Biochemist: The target is a DUF2790 domain-containing protein from Pseudomonas, and the binder is an antibody Fv.

Target: MALALDVIYKNVKVTGAYVTVAVATLGADKAEMTFSVQTCAQANGDPLTYVYYTTRYDMDGENPFKQAYEYLKTLPEFEGATDC

Starting design: VH: QVQLVESGGGVVRPGRSLRLSCAASGFTFSVHYMNWVRQAPGKGLEWVAYINPFSNTIYYRDSVKGRFTISRDDSKNTLYLQMNSLRTEDTAVYYCARVYYDEDGPFNTNRALDVWGLGTTVTVSS VL: DIVMTQSPLSLSVTPGEPASISCRSSQSLLPKYGNTYLDWYLQKPGHSPQLLIYLVSNRASGVPDRFSGSGSGTEYTLKISRVEAEDVGVYYCMQVSIFSITFGQGTKLEIK

The two are predicted to dock like this:
């Protein structure tokens, strides 16, 4: 499970950057999750960036990683991201 | 220095077409999201369209969708707006605007319009 | 679309006095973490707009420190601590969210 996204990194265009949710941690009340997001120039590449996000977690919803990817697609910085 | 210069405005009858150009200089055009914003006489600012650096994420305000086409040519440092089937309500000054880019920050995280052109006037009247 | 409603629409201020302009969004612009893309622009008479404040509270380069922005959720405020003659013009807030970019209707600031 990953996203594909075209990004500008240090003034360089990177087409088809590979975005993965690496670590997801649920809060004690299970109402929130914090997760890390890696962006690589290609699958299995070294990360260009590594950023943490926190969002609501729905105990009755999809698994944490699926919810994380769906949350990312709601953010302006991931505009144009597609499942891959 | 950093500059955006619009051209191609004019007076046309409803149903006609115009193509606006925005020439960029003094910065790396190819890494910036670019926007068109318009202002009807005596009215406020109204966003029209934007285009990402890859020309693969493009959005329009609903009232121009299907009639206007935003595009860019990075080799010429130029942004375009093709305006077809013009209506009287499209009468406005059209501004080209650059999105701020911070190479040291997280990618794709800025949306502020930090540089604006002087505008080009489009008048659609019978 | 997210509707941005500014108040007041017009404001007359004595030089040296403070001014405050508010902007209300029809939906919350607050992510729990990350950025709120809420900007303020000034259009001086006869000029193009210029960026004043981005990401709610950051002053753009060259903007005097008498300008400040604040807010969260649905309520955002631009403050001018001491209005000067060069501050006349129309102030716009703008929000950016995925699939929605909208300006407020503008607030005209005049000197008394």
């Amino acid at each position: 499970m990953a996203l594909a996204l075209d990004v500008i990194y240090k003034n360089v265009k990177v087409t088809g950057a590979y975005v993965t949710v690496a670590v997801a941690t649920l809060g004690a009340d299970k109402a929130e999750m914090t997760f890390s997001v890696q962006t690589c120039a290609q699958a299995n590449g070294d990360p260009l960036t590594y950023v943490y996000y926190t969002t609501r977690y729905d105990m009755d919803g999809e698994n944490p990683f699926k919810q994380a990817y769906e949350y990312l697609k709601t953010l302006p910085e991931f505009e144009g991201a597609t499942d891959c | 220095q950093v500059q955006l210069v619009e051209s191609g405005g004019g007076v046309v009858r409803p149903g006609r077409s115009l193509r606006l150009s925005c020439a960029a200089s003094g910065f790396t055009f190819s890494v910036h999201y670019m926007n068109w914003v318009r202002q009807a006489p005596g009215k406020g600012l109204e966003w029209v369209a934007y285009i990402n650096p890859f020309s693969n994420t493009i959005y329009y305000r609903d009232s121009v969708k299907g009639r206007f086409t935003i595009s860019r040519d990075d080799s010429k440092n130029t942004l375009y707006l093709q305006m077809n089937s013009l209506r009287t309500e499209d009468t406005a000054v059209y501004y080209c605007a650059r999105v701020y880019y911070d190479e040291d920050g997280p990618f794709n995280t800025n949306r502020a319009l930090d540089v604006w052109g002087l505008g080009t006037t489009v008048t659609v009247s019978s | 679309d997210i509707v941005m409603t500014q108040s007041p629409l017009s404001l007359s201020v004595t030089p040296g006095e403070p001014a405050s302009i508010s902007c209300r969004s029809s939906q919350s612009l607050l992510p729990k973490y990350g950025n709120t893309y809420l900007d303020w622009y000034l259009q001086k008479p006869g000029h193009s707009p210029q960026l004043l404040i981005y990401l709610v509270s950051n002053r753009a380069s060259g903007v005097p420190d008498r300008f400040s922005g604040s807010g969260s959720g649905t309520e955002y405020t631009l403050k001018i601590s001491r209005v000067e003659a060069e501050d006349v013009g129309v102030y716009y807030c703008m929000q950016v969210s995925i699939f929605s970019i909208t300006f407020g209707q503008g607030t005209k600031l005049e000197i008394k």

Where does the antibody sit?

Structural biologist: Its heavy chain covers the target's strands and loops from Asp6 to Thr15, and both chains meet the target loop from Leu75 to Glu79. Numbering runs sequentially along each chain, without an antibody scheme. All structures and binding effects here are predictions from modelled interfaces, not measurements.

Biochemist: Does heavy Phe54 to Val weaken or strengthen the predicted grip?

Structural biologist: It weakens it greatly. In CDR-H2, the phenylalanine lies against target Asp6, Val7, Ile8, Lys13 and Thr15. Valine is probably too small to cover that patch, though the variant has no reliable pose to inspect.

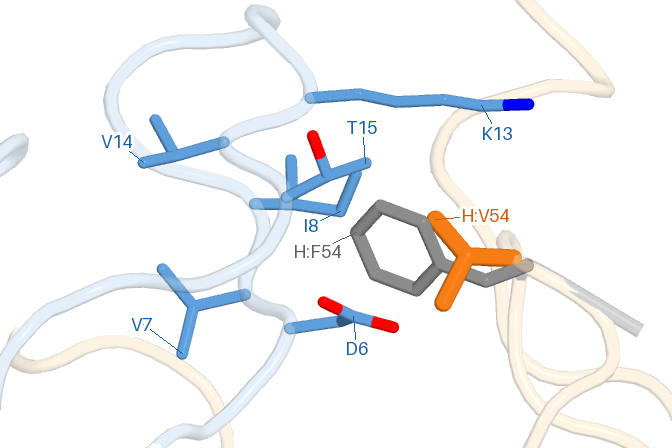
Heavy Phe54 to Val near target Asp6, Ile8 and Lys13, with the old side chain gray, the new one orange and target residues blue. In every panel, a dashed line is a polar contact in that particular model; the discussion ignores those that don't recur across predictions.

Biochemist: Do heavy Ser30 to Gly and heavy Phe54 to Trp together reduce affinity?

Structural biologist: No, predicted affinity stays about the same, and the start remains the current lead. Heavy position 30 only grazes target Lys13 either way. Tryptophan covers the same patch as phenylalanine and adds a hydrogen bond to target Thr15. Other contacts form, while heavy Glu103 loses its bond to target Asn11. Another aromatic ring seems acceptable here.

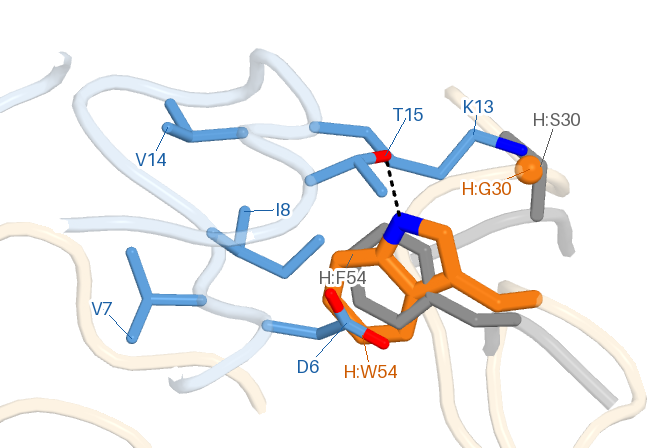
Heavy Phe54 to Trp and heavy Ser30 to Gly, with target Ile8, Lys13 and Thr15.

Biochemist: Does the heavy Pro53 to Leu variant outperform the current lead?

Structural biologist: No, it is predicted to fall far behind. The proline rests on target Ile8, and its backbone hydrogen-bonds to target Lys13. Its rigid ring may hold CDR-H2 in shape, but the leucine variant cannot be placed with confidence.

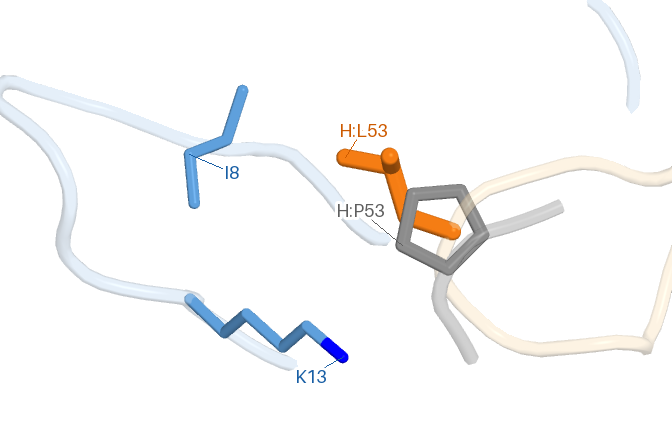
Heavy Pro53 to Leu beside target Ile8 and Lys13.

Biochemist: Do heavy Val31 to Thr and heavy Phe54 to Val loosen or tighten the hold?

Structural biologist: They loosen the predicted hold. Heavy Val31, in CDR-H1, touches target Ile8 and Asn11, so both mutations alter residues around target Ile8. The drop is smaller than with the valine mutation alone, but no dependable pose explains why.

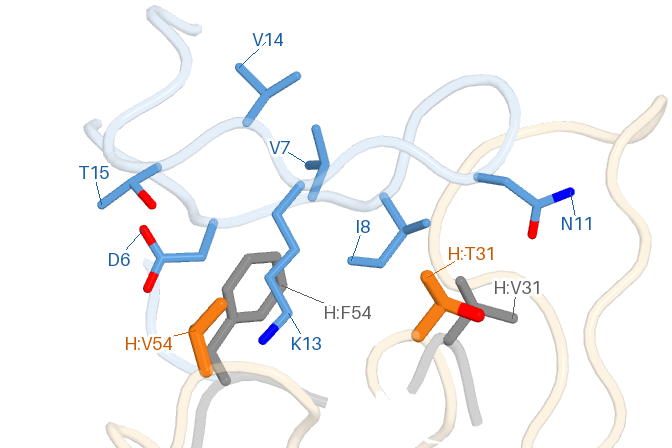
Heavy Phe54 to Val and heavy Val31 to Thr, with target Ile8, Asn11 and Lys13.

Biochemist: Does light Tyr37 to Arg reduce affinity?

Structural biologist: Yes, predicted affinity drops sharply. This CDR-L1 tyrosine leans on target Pro76 and hydrogen-bonds to target Glu77. Arginine might seem a natural partner for glutamate, but probably replaces the ring's fit against proline poorly. Where the variant sits is uncertain.

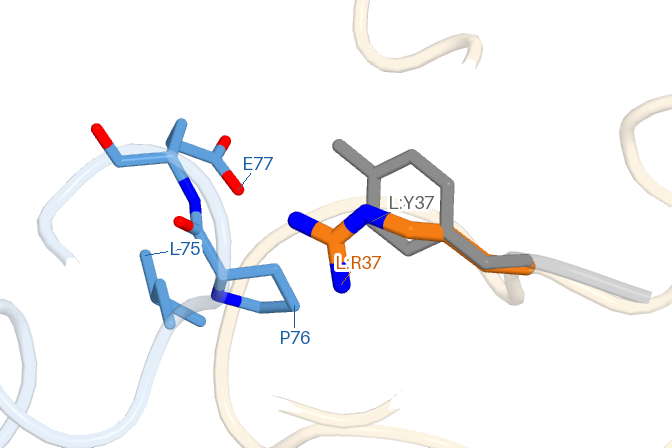
Light Tyr37 to Arg, laid onto the earlier design's pose, with target Leu75, Pro76 and Glu77.

Biochemist: Is it fair to say that light Tyr33 to Leu beats the current lead?

Structural biologist: No, they are predicted to be on par, so the tyrosine stays. Both side chains contact target Thr54, suggesting that this CDR-L1 position does not need a ring.

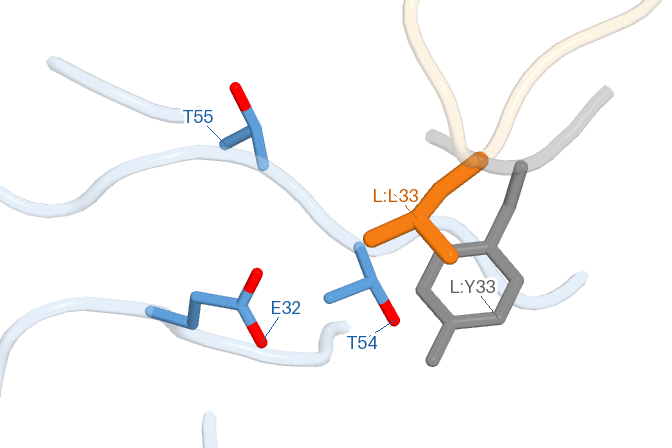
Light Tyr33 to Leu near target Glu32, Thr54 and Thr55.

Biochemist: Do light Ser97 to Thr and light Phe99 to Gly weaken or strengthen binding?

Structural biologist: They strengthen predicted binding, and this variant becomes the current lead. In CDR-L3, serine and threonine both just brush target Pro76. The phenylalanine has no consistent target partner, and glycine scarcely reaches target Glu79. These contacts don't explain the gain. The loop may settle more easily, but neither mutation can be credited alone.

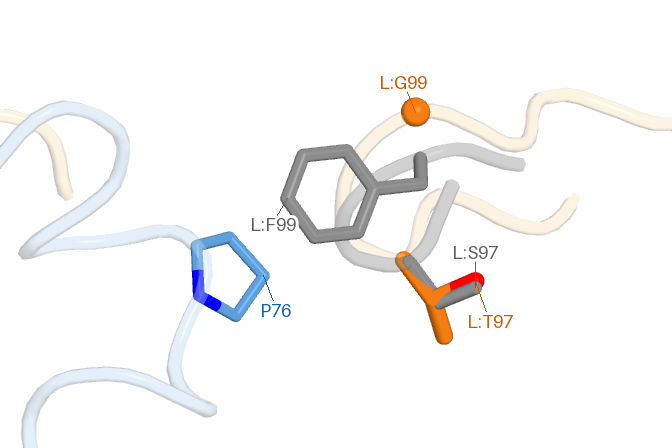
Light Ser97 to Thr and light Phe99 to Gly, with target Pro76.

Biochemist: Does pairing heavy Phe107 to Ile with light Tyr37 to Asn lower affinity?

Structural biologist: Yes, the predicted loss is large. Heavy Phe107, in CDR-H3, contacts target Val7, Ile8, Tyr9, Thr39, Leu48 and Thr49, and isoleucine here keeps only the last. Light Asn37 hardly reaches target Pro76 and lacks tyrosine's hydrogen bond to target Glu77. Light Asn35 also loses its bond to that glutamate. This pair alone cannot apportion the blame.

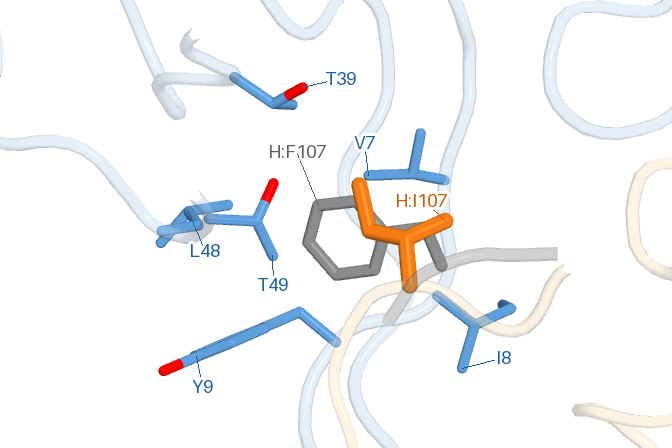
Heavy Phe107 to Ile among target Val7, Tyr9, Thr39 and Thr49.

Biochemist: Does the variant with heavy Tyr101 to Phe and light Val96 to Ala outperform the current lead?

Structural biologist: No, it is expected to underperform. Heavy Tyr101 hydrogen-bonds to the backbone of target Lys10 and Asn11, whereas phenylalanine, lacking the hydroxyl, keeps only the packing against target Ile8. Light Ala96 gives up a faint contact with target Pro76, and the pose shifts. The missing hydroxyl is a plausible cause, though it isn't isolated.

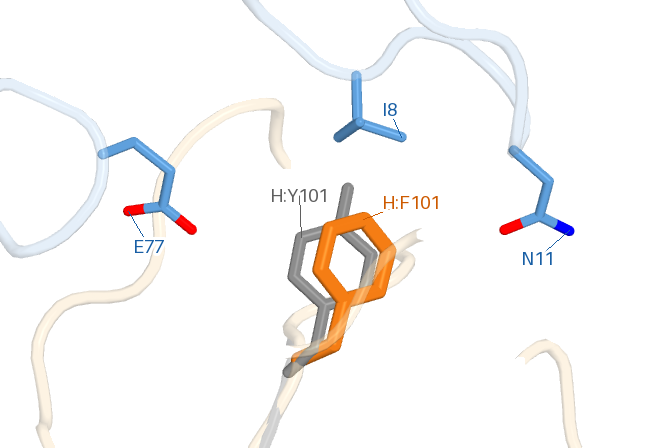
Heavy Tyr101 to Phe, with the old binder laid onto the new pose, near target Ile8, Asn11 and Glu77.

Biochemist: Does heavy Phe107 to Ile by itself weaken or strengthen the grip?

Structural biologist: It strengthens the predicted grip and joins the two CDR-L3 mutations in the current lead. Isoleucine keeps target Val7, Tyr9 and Thr49 while giving up the ring's other contacts, so it may simply fit this strand surface more comfortably. That points to light Tyr37 to Asn as the likely liability in the earlier pair.

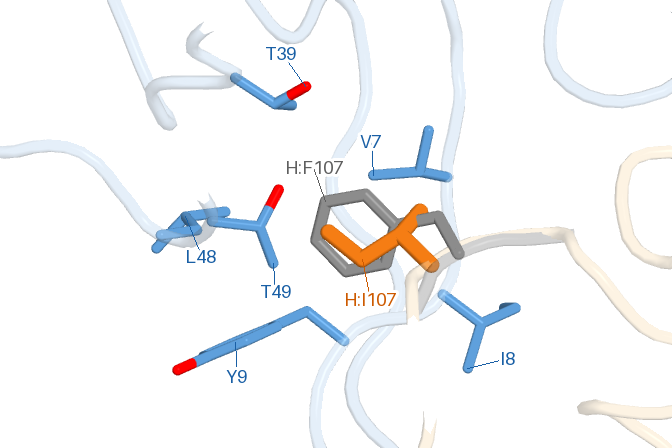
Heavy Phe107 to Ile with target Val7, Tyr9, Leu48 and Thr49.

Biochemist: Do heavy Phe54 to Lys and heavy Glu103 to Gln reduce affinity?

Structural biologist: Yes, computed affinity falls steeply. The glutamine preserves glutamate's contacts with target Asn11, but the lysine retains only target Asp6, and heavy Pro53 loses its backbone bond to target Lys13. I suspect the missing ring and a positive charge placed near that target lysine.

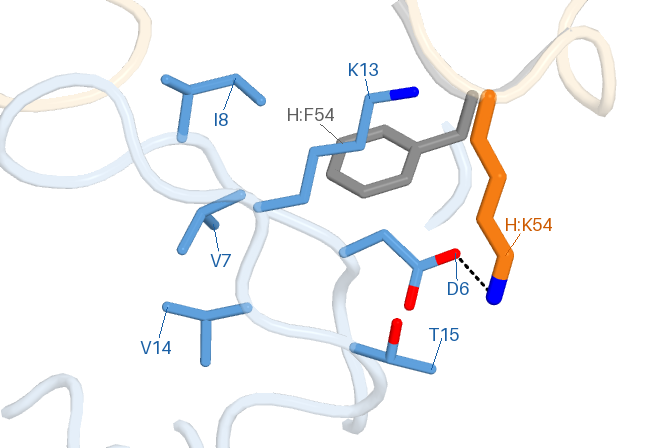
Heavy Phe54 to Lys near target Asp6, Ile8 and Lys13.

Biochemist: Does heavy Tyr50 to Trp improve on the current lead?

Structural biologist: No, it is predicted to bind less well. Both rings touch target Glu79 from CDR-H2, but only tyrosine hydrogen-bonds to it. Heavy Arg111 also loses its salt bridge to that glutamate, and a new bond from heavy Tyr59 apparently fails to compensate.

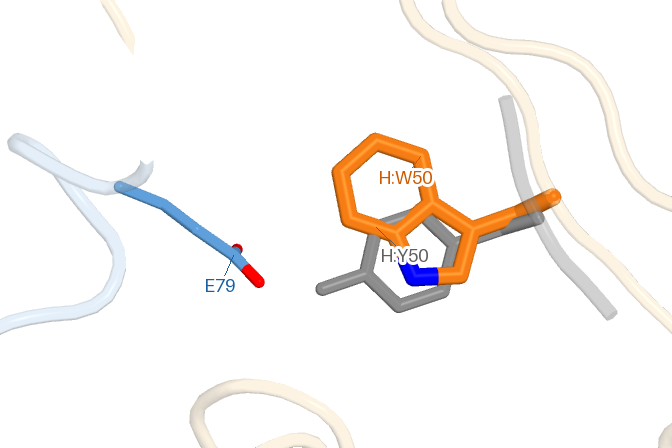
Heavy Tyr50 to Trp beside target Glu79.

Biochemist: Is binding weaker or stronger with heavy Ile107 to Val and light Pro31 to Ala?

Structural biologist: Weaker, by prediction. Valine, one carbon smaller, keeps target Val7 and Thr49 but no longer reaches target Tyr9. Alanine loses proline's glancing contact with target Tyr71 and may loosen CDR-L1. Either could contribute.

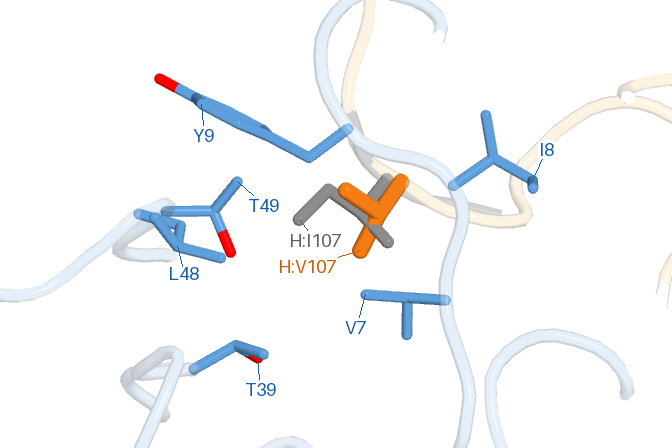
Heavy Ile107 to Val with target Val7, Tyr9 and Thr49.

Biochemist: Does heavy Asp104 to Tyr reduce affinity?

Structural biologist: No, modelled affinity is essentially unchanged, and the aspartate stays. Its salt bridge from CDR-H3 to target Lys10 disappears, and tyrosine finds no lasting partner. The bridge probably contributes little, as is common when water competes for the charges.

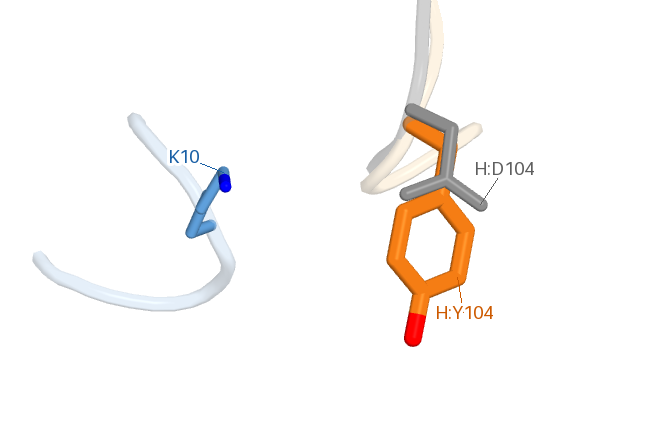
Heavy Asp104 to Tyr near target Lys10.

Biochemist: Does combining heavy Phe54 to Asn with light Asn35 to Lys beat the current lead?

Structural biologist: No, predicted binding is far worse. Heavy Asn54 trades the ring's broad packing for hydrogen bonds to target Asp6 and Lys13. Light Lys35 only skims target Glu77, where asparagine makes a hydrogen bond, and light Tyr37 stops packing against that glutamate. Both patches are disturbed, so the cost may be shared.

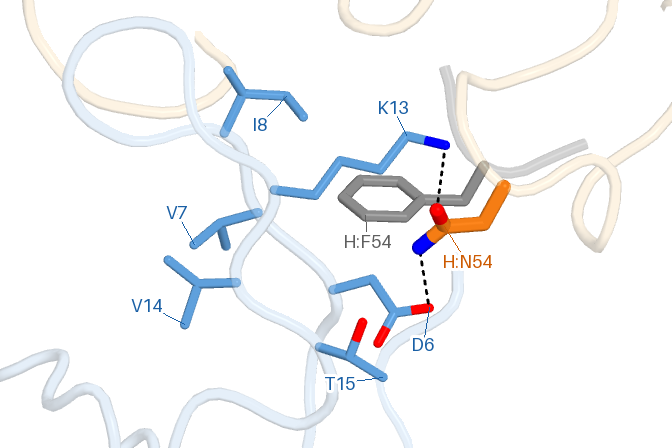
Heavy Phe54 to Asn with target Asp6, Ile8 and Lys13.

Biochemist: Do heavy Asn56 to Tyr and heavy Asn108 to Phe loosen or tighten the hold?

Structural biologist: They loosen the predicted hold a great deal. The tyrosine still hydrogen-bonds to target Asp6. The phenylalanine adds packing against target Leu5 and Val7 but gives up asparagine's bond to the backbone of target Glu77, and the salt bridge to target Lys10 also goes. Extra bulk may be poor compensation for that backbone bond, though neither mutation is seen alone.

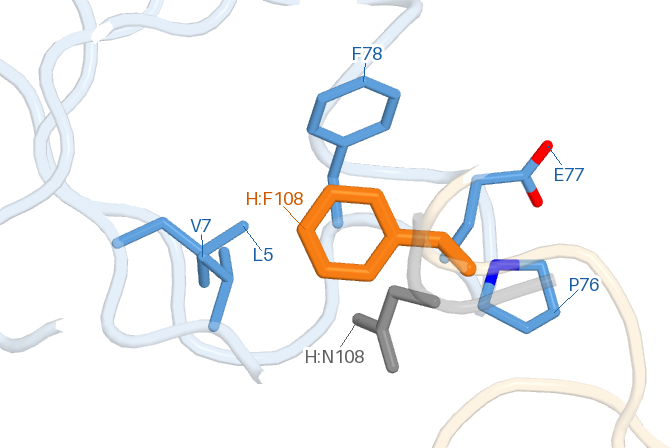
Heavy Asn108 to Phe near target Leu5, Val7 and Glu77.

Biochemist: Does heavy Pro53 to Asp lower affinity?

Structural biologist: Yes, by a wide predicted margin. Aspartate still touches target Ile8, but the backbone bond to target Lys13 is gone. Heavy Val31, Phe54 and Tyr101 each lose a contact too. Since leucine also fares badly, proline's control of loop shape seems the likeliest explanation.

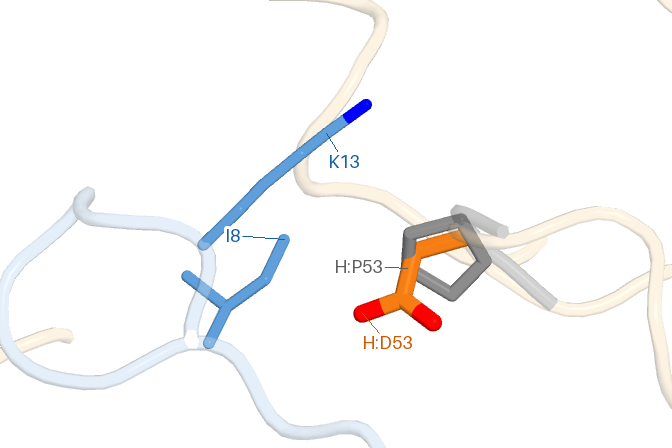
Heavy Pro53 to Asp beside target Ile8 and Lys13.

Biochemist: Which design ranks highest overall?

Structural biologist: The one carrying light Ser97 to Thr, light Phe99 to Gly and heavy Phe107 to Ile. It is predicted to bind far better than the start, with moderate confidence in its modelled interface.

Final design: VH: QVQLVESGGGVVRPGRSLRLSCAASGFTFSVHYMNWVRQAPGKGLEWVAYINPFSNTIYYRDSVKGRFTISRDDSKNTLYLQMNSLRTEDTAVYYCARVYYDEDGPINTNRALDVWGLGTTVTVSS VL: DIVMTQSPLSLSVTPGEPASISCRSSQSLLPKYGNTYLDWYLQKPGHSPQLLIYLVSNRASGVPDRFSGSGSGTEYTLKISRVEAEDVGVYYCMQVTIGSITFGQGTKLEIK

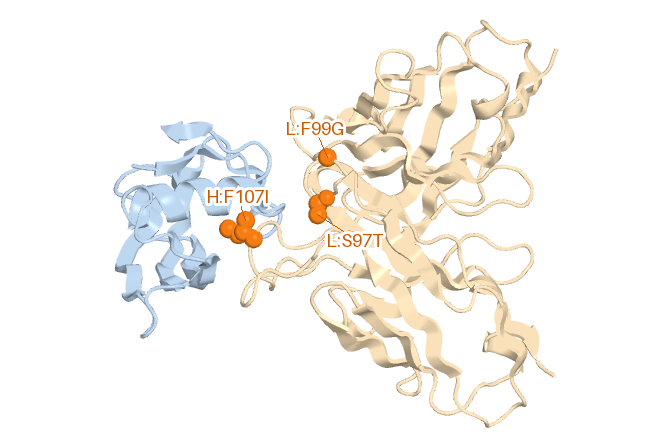
The whole final complex, with the target pale blue, the binder pale orange and side chains that differ from the start as orange spheres.

Biochemist: So what does this target want from a binder?

Structural biologist: Along the target's strands, the predictions favor proline at heavy 53, an aromatic ring at heavy 54 and isoleucine at heavy 107, probably with heavy Tyr101 bonding to the nearby target backbone. Around target Pro76 to Glu79, they favor tyrosines that both pack and hydrogen-bond, at light 37 and heavy 50. Paired mutations suggest keeping asparagine at light 35 and heavy 108, and support light Thr97 together with light Gly99. Light 33 and heavy 104 appear more forgiving.

The predictions argue against replacing heavy Pro53, putting small or charged residues at heavy 54, or sacrificing hydrogen bonds to the target's acidic loop for added bulk or a seemingly complementary charge.